User: A tryptophan on a strand of the ribosomal silencing factor RsfS lies in the site covered by this 71-residue minibinder. How do swaps in the binder change the fit?

Target: MTEMNKNSSQPVQNDTSAGKDKVRSTELARLAISALEDKKAEDVRVIDIEEVSVLADYFIIATGNNRTQVQAMADEVEMRLGKAGAAPRQIEGYQAANWILLDFGDVIIHLFDAQNRLFYDLERIWKDGTQIDPDAL

Starting binder: QEEEEPKKFISIFERLRKIFKENEDDEEEVERLFKEILKELEGFERVVVYTARLAAARLLERLRRRRRRRR

Predicted complex (target, then binder):
């Protein structure tokens, strides 16, 4: 449903108010998940954090088996979201690739190698959000 | 040595959340305490510092939303 600038019986809004950006952020999250799956990411977790912050709607965590794979995951996410009109606000940790952060504003993506996934345990930090089945998104 | 950064990072997140829960009515105090705690990450890898700053900002925004709702 594309509801830009419409006054229908549905609460369809453009980007001028909170909440309506959820459709856009969900689209970006879906693209990110698809990119990660195509690069064979493991243990992909999606957390809906909208109720706890206006700064982001989705928190995505995934694991790669080595530096090359983690970098490829990041590259694919950036490429696909870029085609959808979303440039990252920040990318951190790309060179070492034991932990890469991609900040797209409403969607935040953390990519880990297996060891650092265990050490940092980021999903416990964001446990107040709503866990979402990546396949249902 | 290798596990010191993850332990410090986790400790900082736990402290940020504790401060948030204990000071829900005092945004200025929460912001001040967050700034002090985040200084402890000086010299850490950029991904660690950026992630902690992002978490602190999100907690502050959550506090601001709650104050609007309590009117």
């Amino acid at each position: 449903m594309t509801e830009m600038n419409k006054n229908s019986s549905q609460p369809v809004q453009n980007d001028t108010s909170a909440g309506k950006d959820k459709v856009r952020s969900t689209e970006l999250a879906r693209l990110a998940i698809s990119a990660l799956e195509d690069k064979k990411a493991e243990d992909v977790r999606v957390i809906d954090i909208e109720e706890v912050s206006v700064l982001a709607d989705y928190f995505i965590i995934a694991t790669g088996n080595n530096r090359t794979q983690v970098q490829a995951m990041a590259d694919e996410v950036e490429m696909r979201l870029g085609k959808a009109g979303a440039a990252p606000r920040q990318i951190e940790g790309y060179q070492a690739a034991n932990w890469i952060l991609l900040d797209f504003g409403d969607v935040i993506i953390h990519l880990f190698d297996a060891q650092n996934r265990l050490f940092y345990d980021l999903e416990r930090i964001w446990k107040d959000g709503t866990q979402i089945d990546p396949d249902a998104l | 040595q290798e596990e010191e950064e993850p332990k410090k990072f986790i400790s900082i997140f736990e402290r940020l959340r504790k401060i948030f829960k204990e000071n829900e009515d005092d945004e200025e105090e929460v912001e001040r305490l967050f700034k002090e705690i985040l200084k402890e990450l000086e010299g850490f890898e950029r991904v660690v510092v950026y992630t902690a700053r992002l978490a602190a900002a999100r907690l502050l925004e959550r506090l601001r939303r709650r104050r609007r709702r309590r009117r």

Expert: All structures and outcomes here are computed, and none is measured. The binder's helix 3 crosses that tryptophan, the target's W99, while helix 1 lies against the target's helical residues F119, Y120 and I125. Each trial is compared with the incumbent, the best design so far.

User: The first trial is V47I+T51W+A55S, in helix 3. V47 touches target E92 and W99, T51 touches target W99, L101 and H110, and A55 has no steady partner. Would binding be worse or better?

Expert: Worse, by prediction, and no reliable pose emerges. Tryptophan may overcrowd the space threonine fills, but the three swaps cannot be separated.

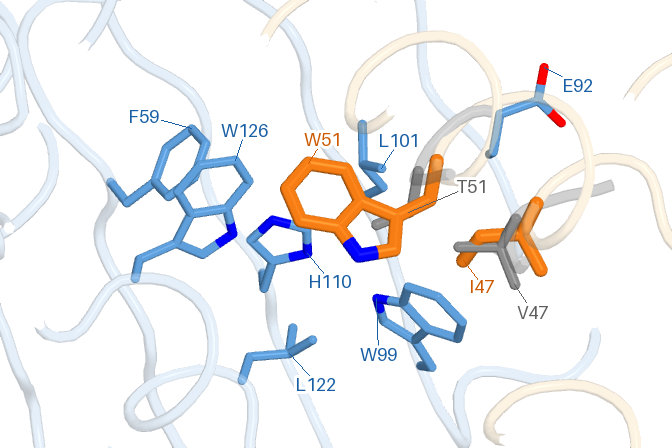
T51W and V47I near target E92, W99, L101 and H110, with old side chains gray, new ones orange and target residues blue. The close-ups each come from a single predicted structure, whose polar contacts are dashed; a bond that most other predictions lack is treated as absent in the text.

User: Binder Y50, in helix 3, rests on target Q90, E92 and L101 and hydrogen-bonds to D103. Can you tell me how Y50K fares?

Expert: Far worse, most likely, with no dependable pose. Despite the nearby acids, lysine apparently cannot replace a flat ring that covers the strands and holds a hydroxyl toward target D103.

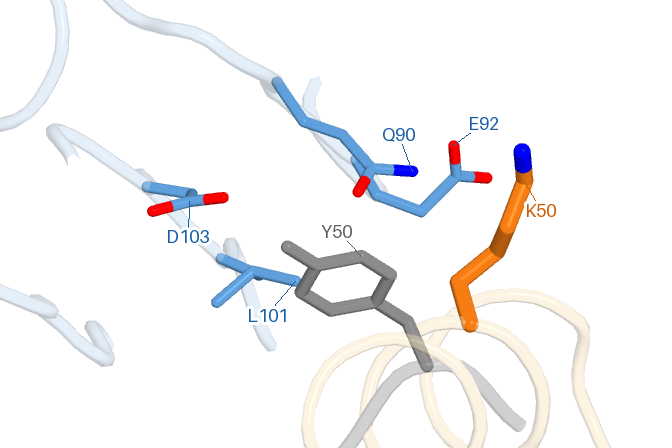
Y50K beside target Q90, E92, L101 and D103.

User: Should E5R+Y50L+R58K be avoided or adopted? Besides Y50, it replaces binder E5, which grazes target Y120, and R58, which rests on target L55.

Expert: Avoided: predicted binding drops sharply, and the pose is uncertain. Losing the tyrosine's ring and hydroxyl could suffice, though the other swaps may contribute.

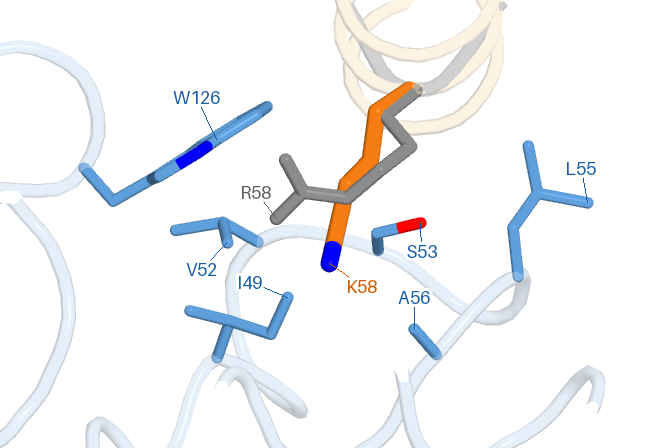
R58K near target V52, S53, L55 and W126, with the variant laid onto the earlier pose.

User: Binder A55, in helix 3, has no steady contact. Explain whether A55I gains or loses affinity.

Expert: It gains predicted affinity and becomes the incumbent. I55 reaches target W126, probably filling hydrophobic space that alanine leaves open. Binder R58, R62 and R65 gain salt bridges to target D57, E51 and E50, respectively, while binder F9 leaves target W99 and binder R62 leaves target V52.

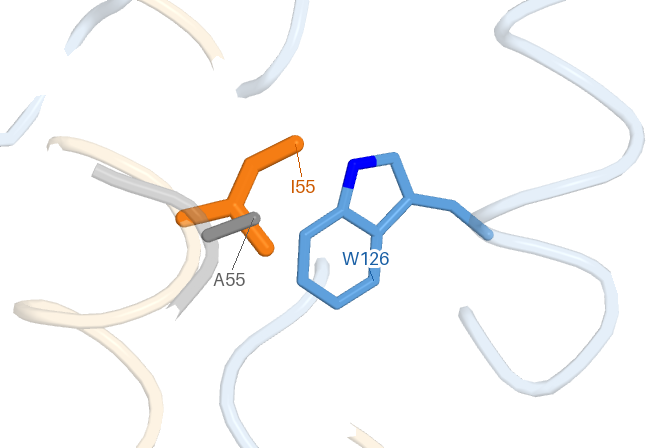
A55I beside target W126.

User: Binder R17, in helix 1, forms a salt bridge with target D128. After R17K, does binding go down or up?

Expert: Far down, in the model. K17 only brushes target I125 and W126, the binder shifts, and its R58 and R62 bridges break. Lysine's shorter reach may fail to hold this particular arrangement.

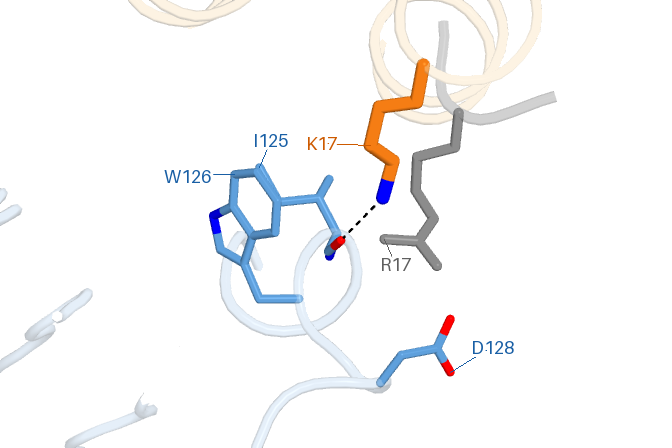
R17K near target I125, W126 and D128.

User: Binder I10 skims target F119 and Y120, while R17 and R58 pair with target D128 and D57. After I10R+R17F+R58M, does it bind more or less avidly?

Expert: Less avidly, the prediction suggests. R10 pairs with target D121 but nears the like-charged R124, F17 makes little contact, and M58 settles on target S53, L55 and W126. The new packing may not repay the lost bridges, including those to target E50 and E51.

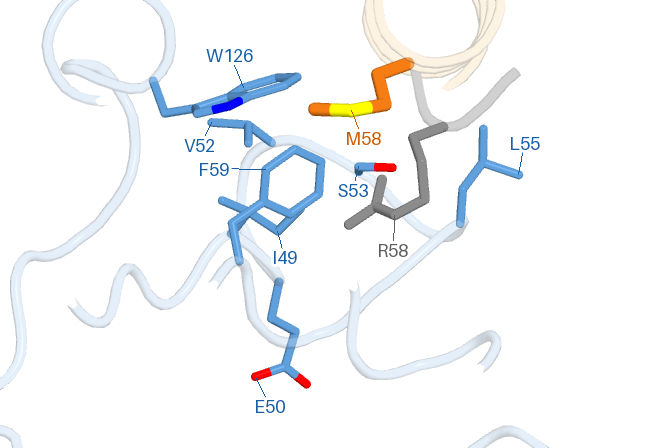
R58M among target S53, L55 and W126.

User: Would I10L+I55V+R65V make binding worse or better? Binder I10 skims the target, I55 sits on target W126, and R65 pairs with target E50.

Expert: Much worse, as modelled. L10 gains target I125, but V55 only grazes target L55, and V65 has no steady partner. Binder R58, R62 and R66 lose their bridges too. Shrinking position 55 plausibly undoes the earlier gain, though it is not isolated here.

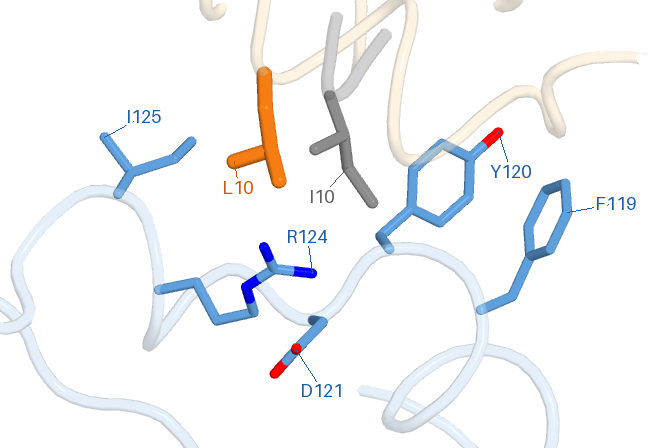
I10L near target F119, Y120 and I125.

User: Binder R66, late in helix 3, pairs with target E51. Does binding get worse or better with R66L?

Expert: Worse, most likely. L66 finds no lasting contact, the pose moves, and binder R62 and R65 lose their bridges. These arginines seem to hold the target's acidic loop cooperatively in this pose.

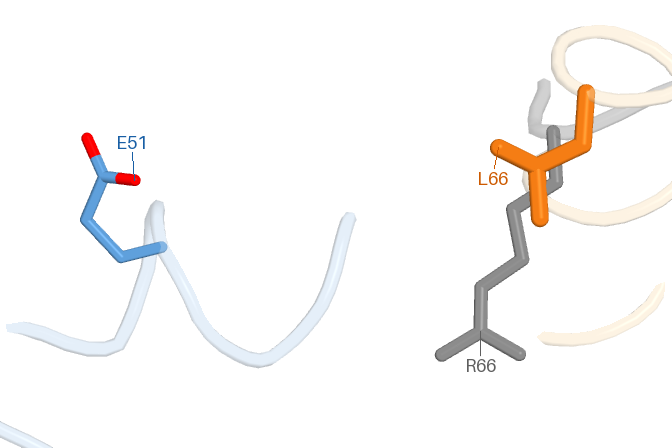
R66L near target E51.

User: Is P6I+R58H+R69T one to avoid or keep? Binder P6 rests on target F119 and Y120, R58 pairs with target D57, and R69 has no steady partner.

Expert: Avoid it, as computed binding drops. I6 keeps proline's partners, T69 stays free, and H58 hydrogen-bonds to target S53 and the V52 backbone while touching W126. The binder shifts, losing contact with target I108 and its R62 and R65 bridges, which may outweigh those gains.

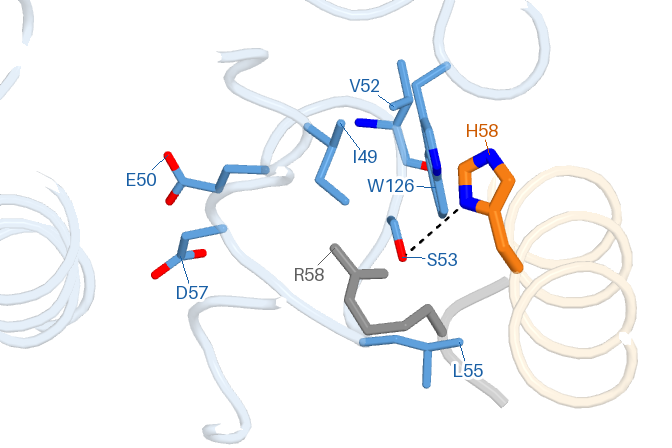
R58H near target V52, S53, D57 and W126.

User: Explain whether F13Y+Y50R+R58F gains or loses affinity. Binder F13 lies on target I125 and W126, Y50 covers the strands and bonds to target D103, and R58 pairs with target D57.

Expert: It loses a great deal of predicted affinity. Y13 keeps only target I125, and F58 contacts target S53, L55, I108 and W126 in a shifted pose. R50 forms a salt bridge with target E92 but abandons L101 and D103, again suggesting that charge cannot replace tyrosine's fit.

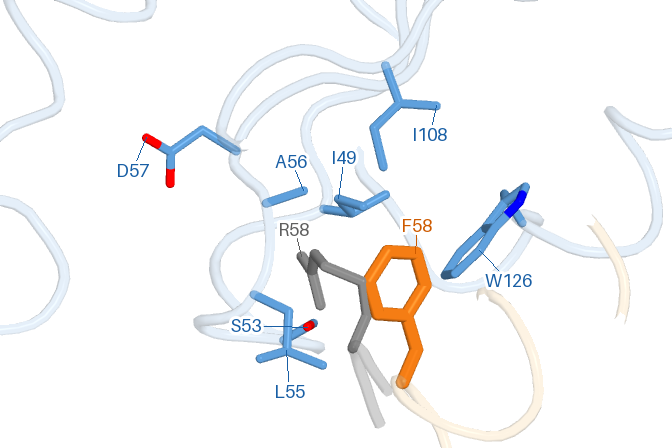
R58F among target S53, L55, I108 and W126.

User: After P6G+R65A+R66L, does binding go up or down? Binder P6 touches target F119 and Y120, while R65 and R66 pair with target E50 and E51.

Expert: Down, by prediction. G6 scarcely meets the two rings, and A65 and L66 have no steady partners. The binder moves, and its R58 and R62 bridges disappear. R66L already does harm alone, so glycine need not be responsible.

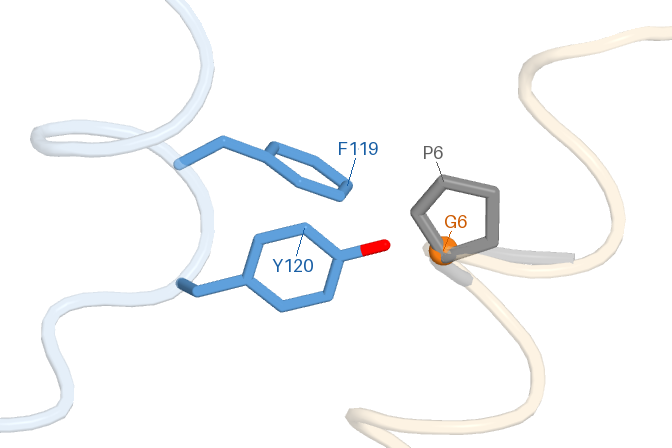
P6G near target F119 and Y120, with the old binder laid onto the new pose.

User: Binder R69, near the end of helix 3, has no steady contact. After R69H, is binding more or less avid?

Expert: Less avid, in the model. H69 has no steady contact either, so the contacts do not explain the result.

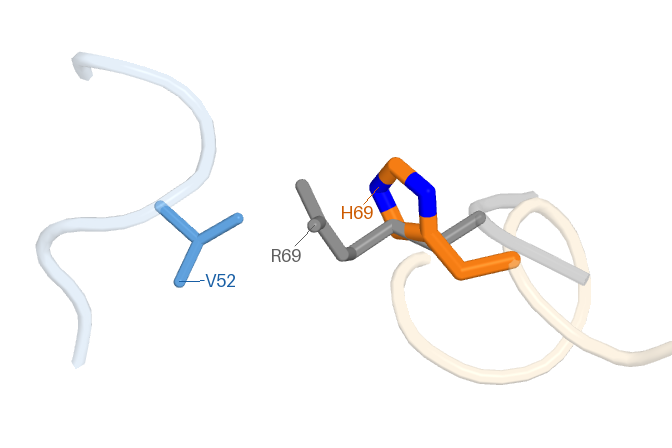
R69H and target V52, with the old binder laid onto the new pose.

User: Would E5F+P6I+Y50N make things worse or better? Binder E5 grazes target Y120, P6 touches target F119 and Y120, and Y50 spans target Q90, E92, L101 and D103.

Expert: Far worse, by prediction, with no trustworthy pose. Asparagine can hydrogen-bond but lacks tyrosine's reach and surface, making it the likeliest cause among the three.

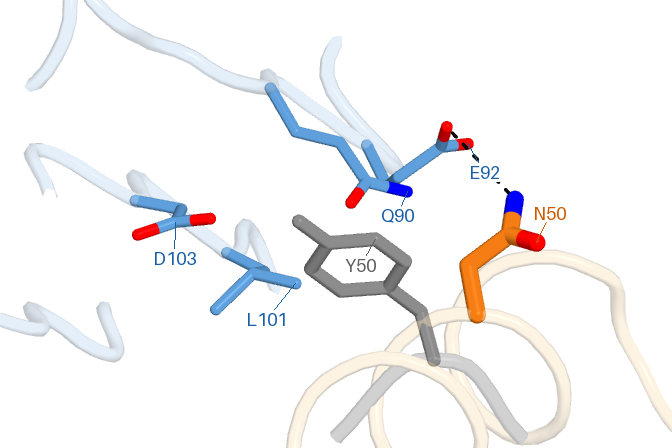
Y50N beside target Q90, E92, L101 and D103.

User: Can you tell me what R17F does alone, replacing the binder's partner for target D128?

Expert: Binding most likely gets much worse. F17 rests on target I125, but the pose shifts and binder R58, R62 and R65 lose their bridges. As with R17K, removing this arginine seems to unsettle the incumbent's distant charge pairs.

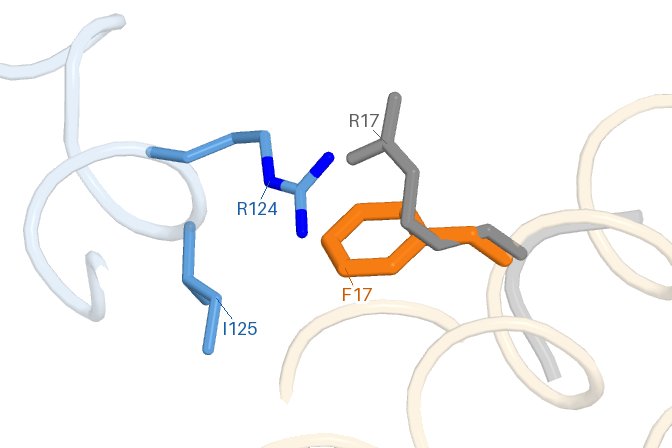
R17F near target R124 and I125, with the old binder laid onto the new pose.

User: Should F13M+F20A+R58S be avoided or adopted? Binder F13 lies on target I125 and W126, F20 has no steady contact, and R58 pairs with target D57.

Expert: Adopted: it boosts predicted binding and becomes the incumbent. M13 keeps target I125, A20 stays free, and S58 hydrogen-bonds to target S53 and touches L55. The binder shifts, bringing its I55 onto target I125 and its E61 onto target V54, while its R17 bonds to the I125 backbone. The bridges to target E50 and E51 vanish, so they are not essential. Smaller side chains may allow a snugger seat, though no single swap earns the credit.

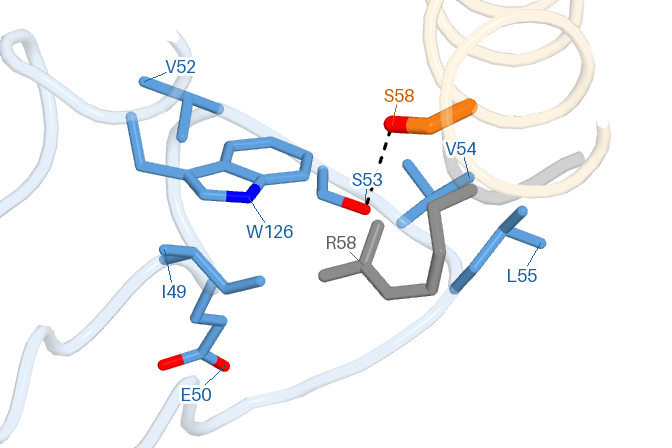
R58S near target S53, V54 and L55.

User: Explain whether P6G+I10V+R17K gains or loses affinity. Binder P6 touches target F119 and Y120, I10 now touches target Y120, and R17 bonds to the backbone of target I125, near the like-charged K127.

Expert: It gains predicted affinity and takes over as incumbent. G6 and K17 touch the target only lightly, V10 keeps target Y120, and binder E2 now hydrogen-bonds to target N116 and rests on F119. R17K may cost less here because arginine no longer pairs with target D128, but its own effect is not isolated.

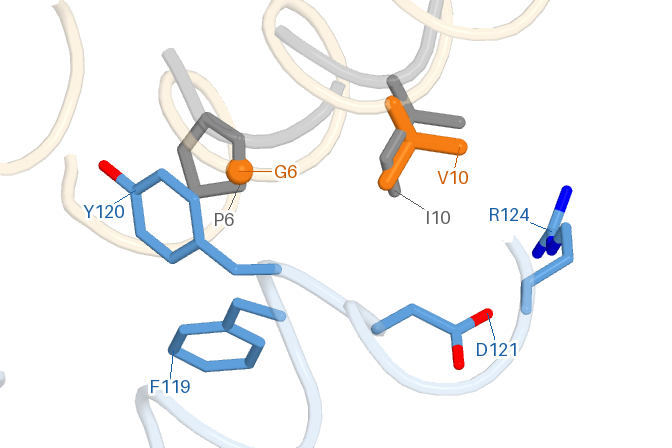
I10V and P6G near target F119, Y120, D121 and R124.

User: After E2N+E5N+R67K, does binding go down or up? Binder E2 holds target N116 and F119, E5 grazes target Y120, and R67 has no steady partner.

Expert: It stays about level in the model, so the incumbent stands. N2 keeps target F119 without the hydrogen bond, N5 still grazes target Y120, and K67 stays free. That bond appears to matter little.

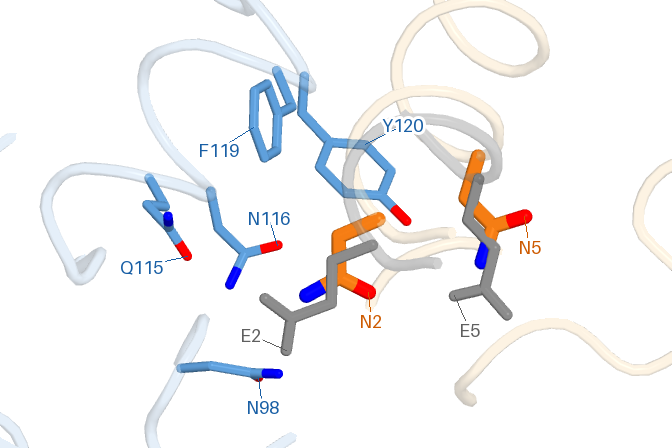
E2N and E5N near target N116, F119 and Y120.

User: Which design is best overall?

Expert: The one carrying P6G+I10V+F13M+R17K+F20A+A55I+R58S. It is predicted to bind far better than the start, with a confidently modelled interface.

Final binder: QEEEEGKKFVSIMERLKKIAKENEDDEEEVERLFKEILKELEGFERVVVYTARLIAASLLERLRRRRRRRR

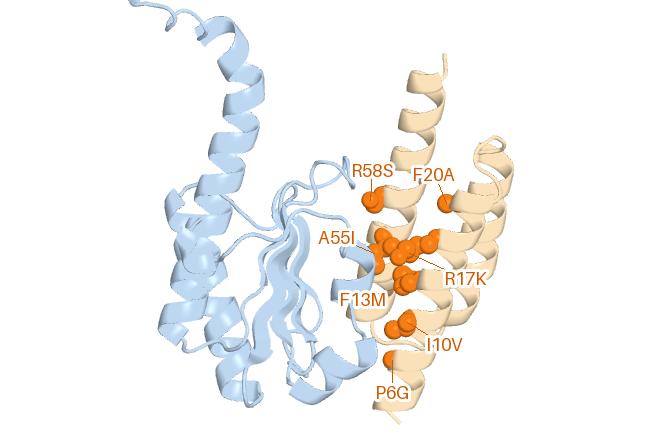
The final complex, with the target pale blue, the binder pale orange and side chains that differ from the start as orange spheres.

User: What does this target want from a binder?

Expert: The predictions favor tyrosine at binder position 50, covering target L101 and bonding to D103, with compact V47, V48 and T51 around target W99. Position 55 suits a hydrophobic side chain as large as isoleucine, near target I125 and W126. In helix 1, nonpolar F9, V10 and M13 cover the target's Y120, L122 and I125 between them. At the edges, binder R46 and E14 pair with target E92 and R124, and a small, polar S58 bonds to target S53.

They disfavor replacing binder Y50 and, less certainly, adding bulk at 51 or 58. Removing binder R17 or R66 is costly in the pose where they form salt bridges, yet the best design does without those bridges, so each charge needs judging in its current pose.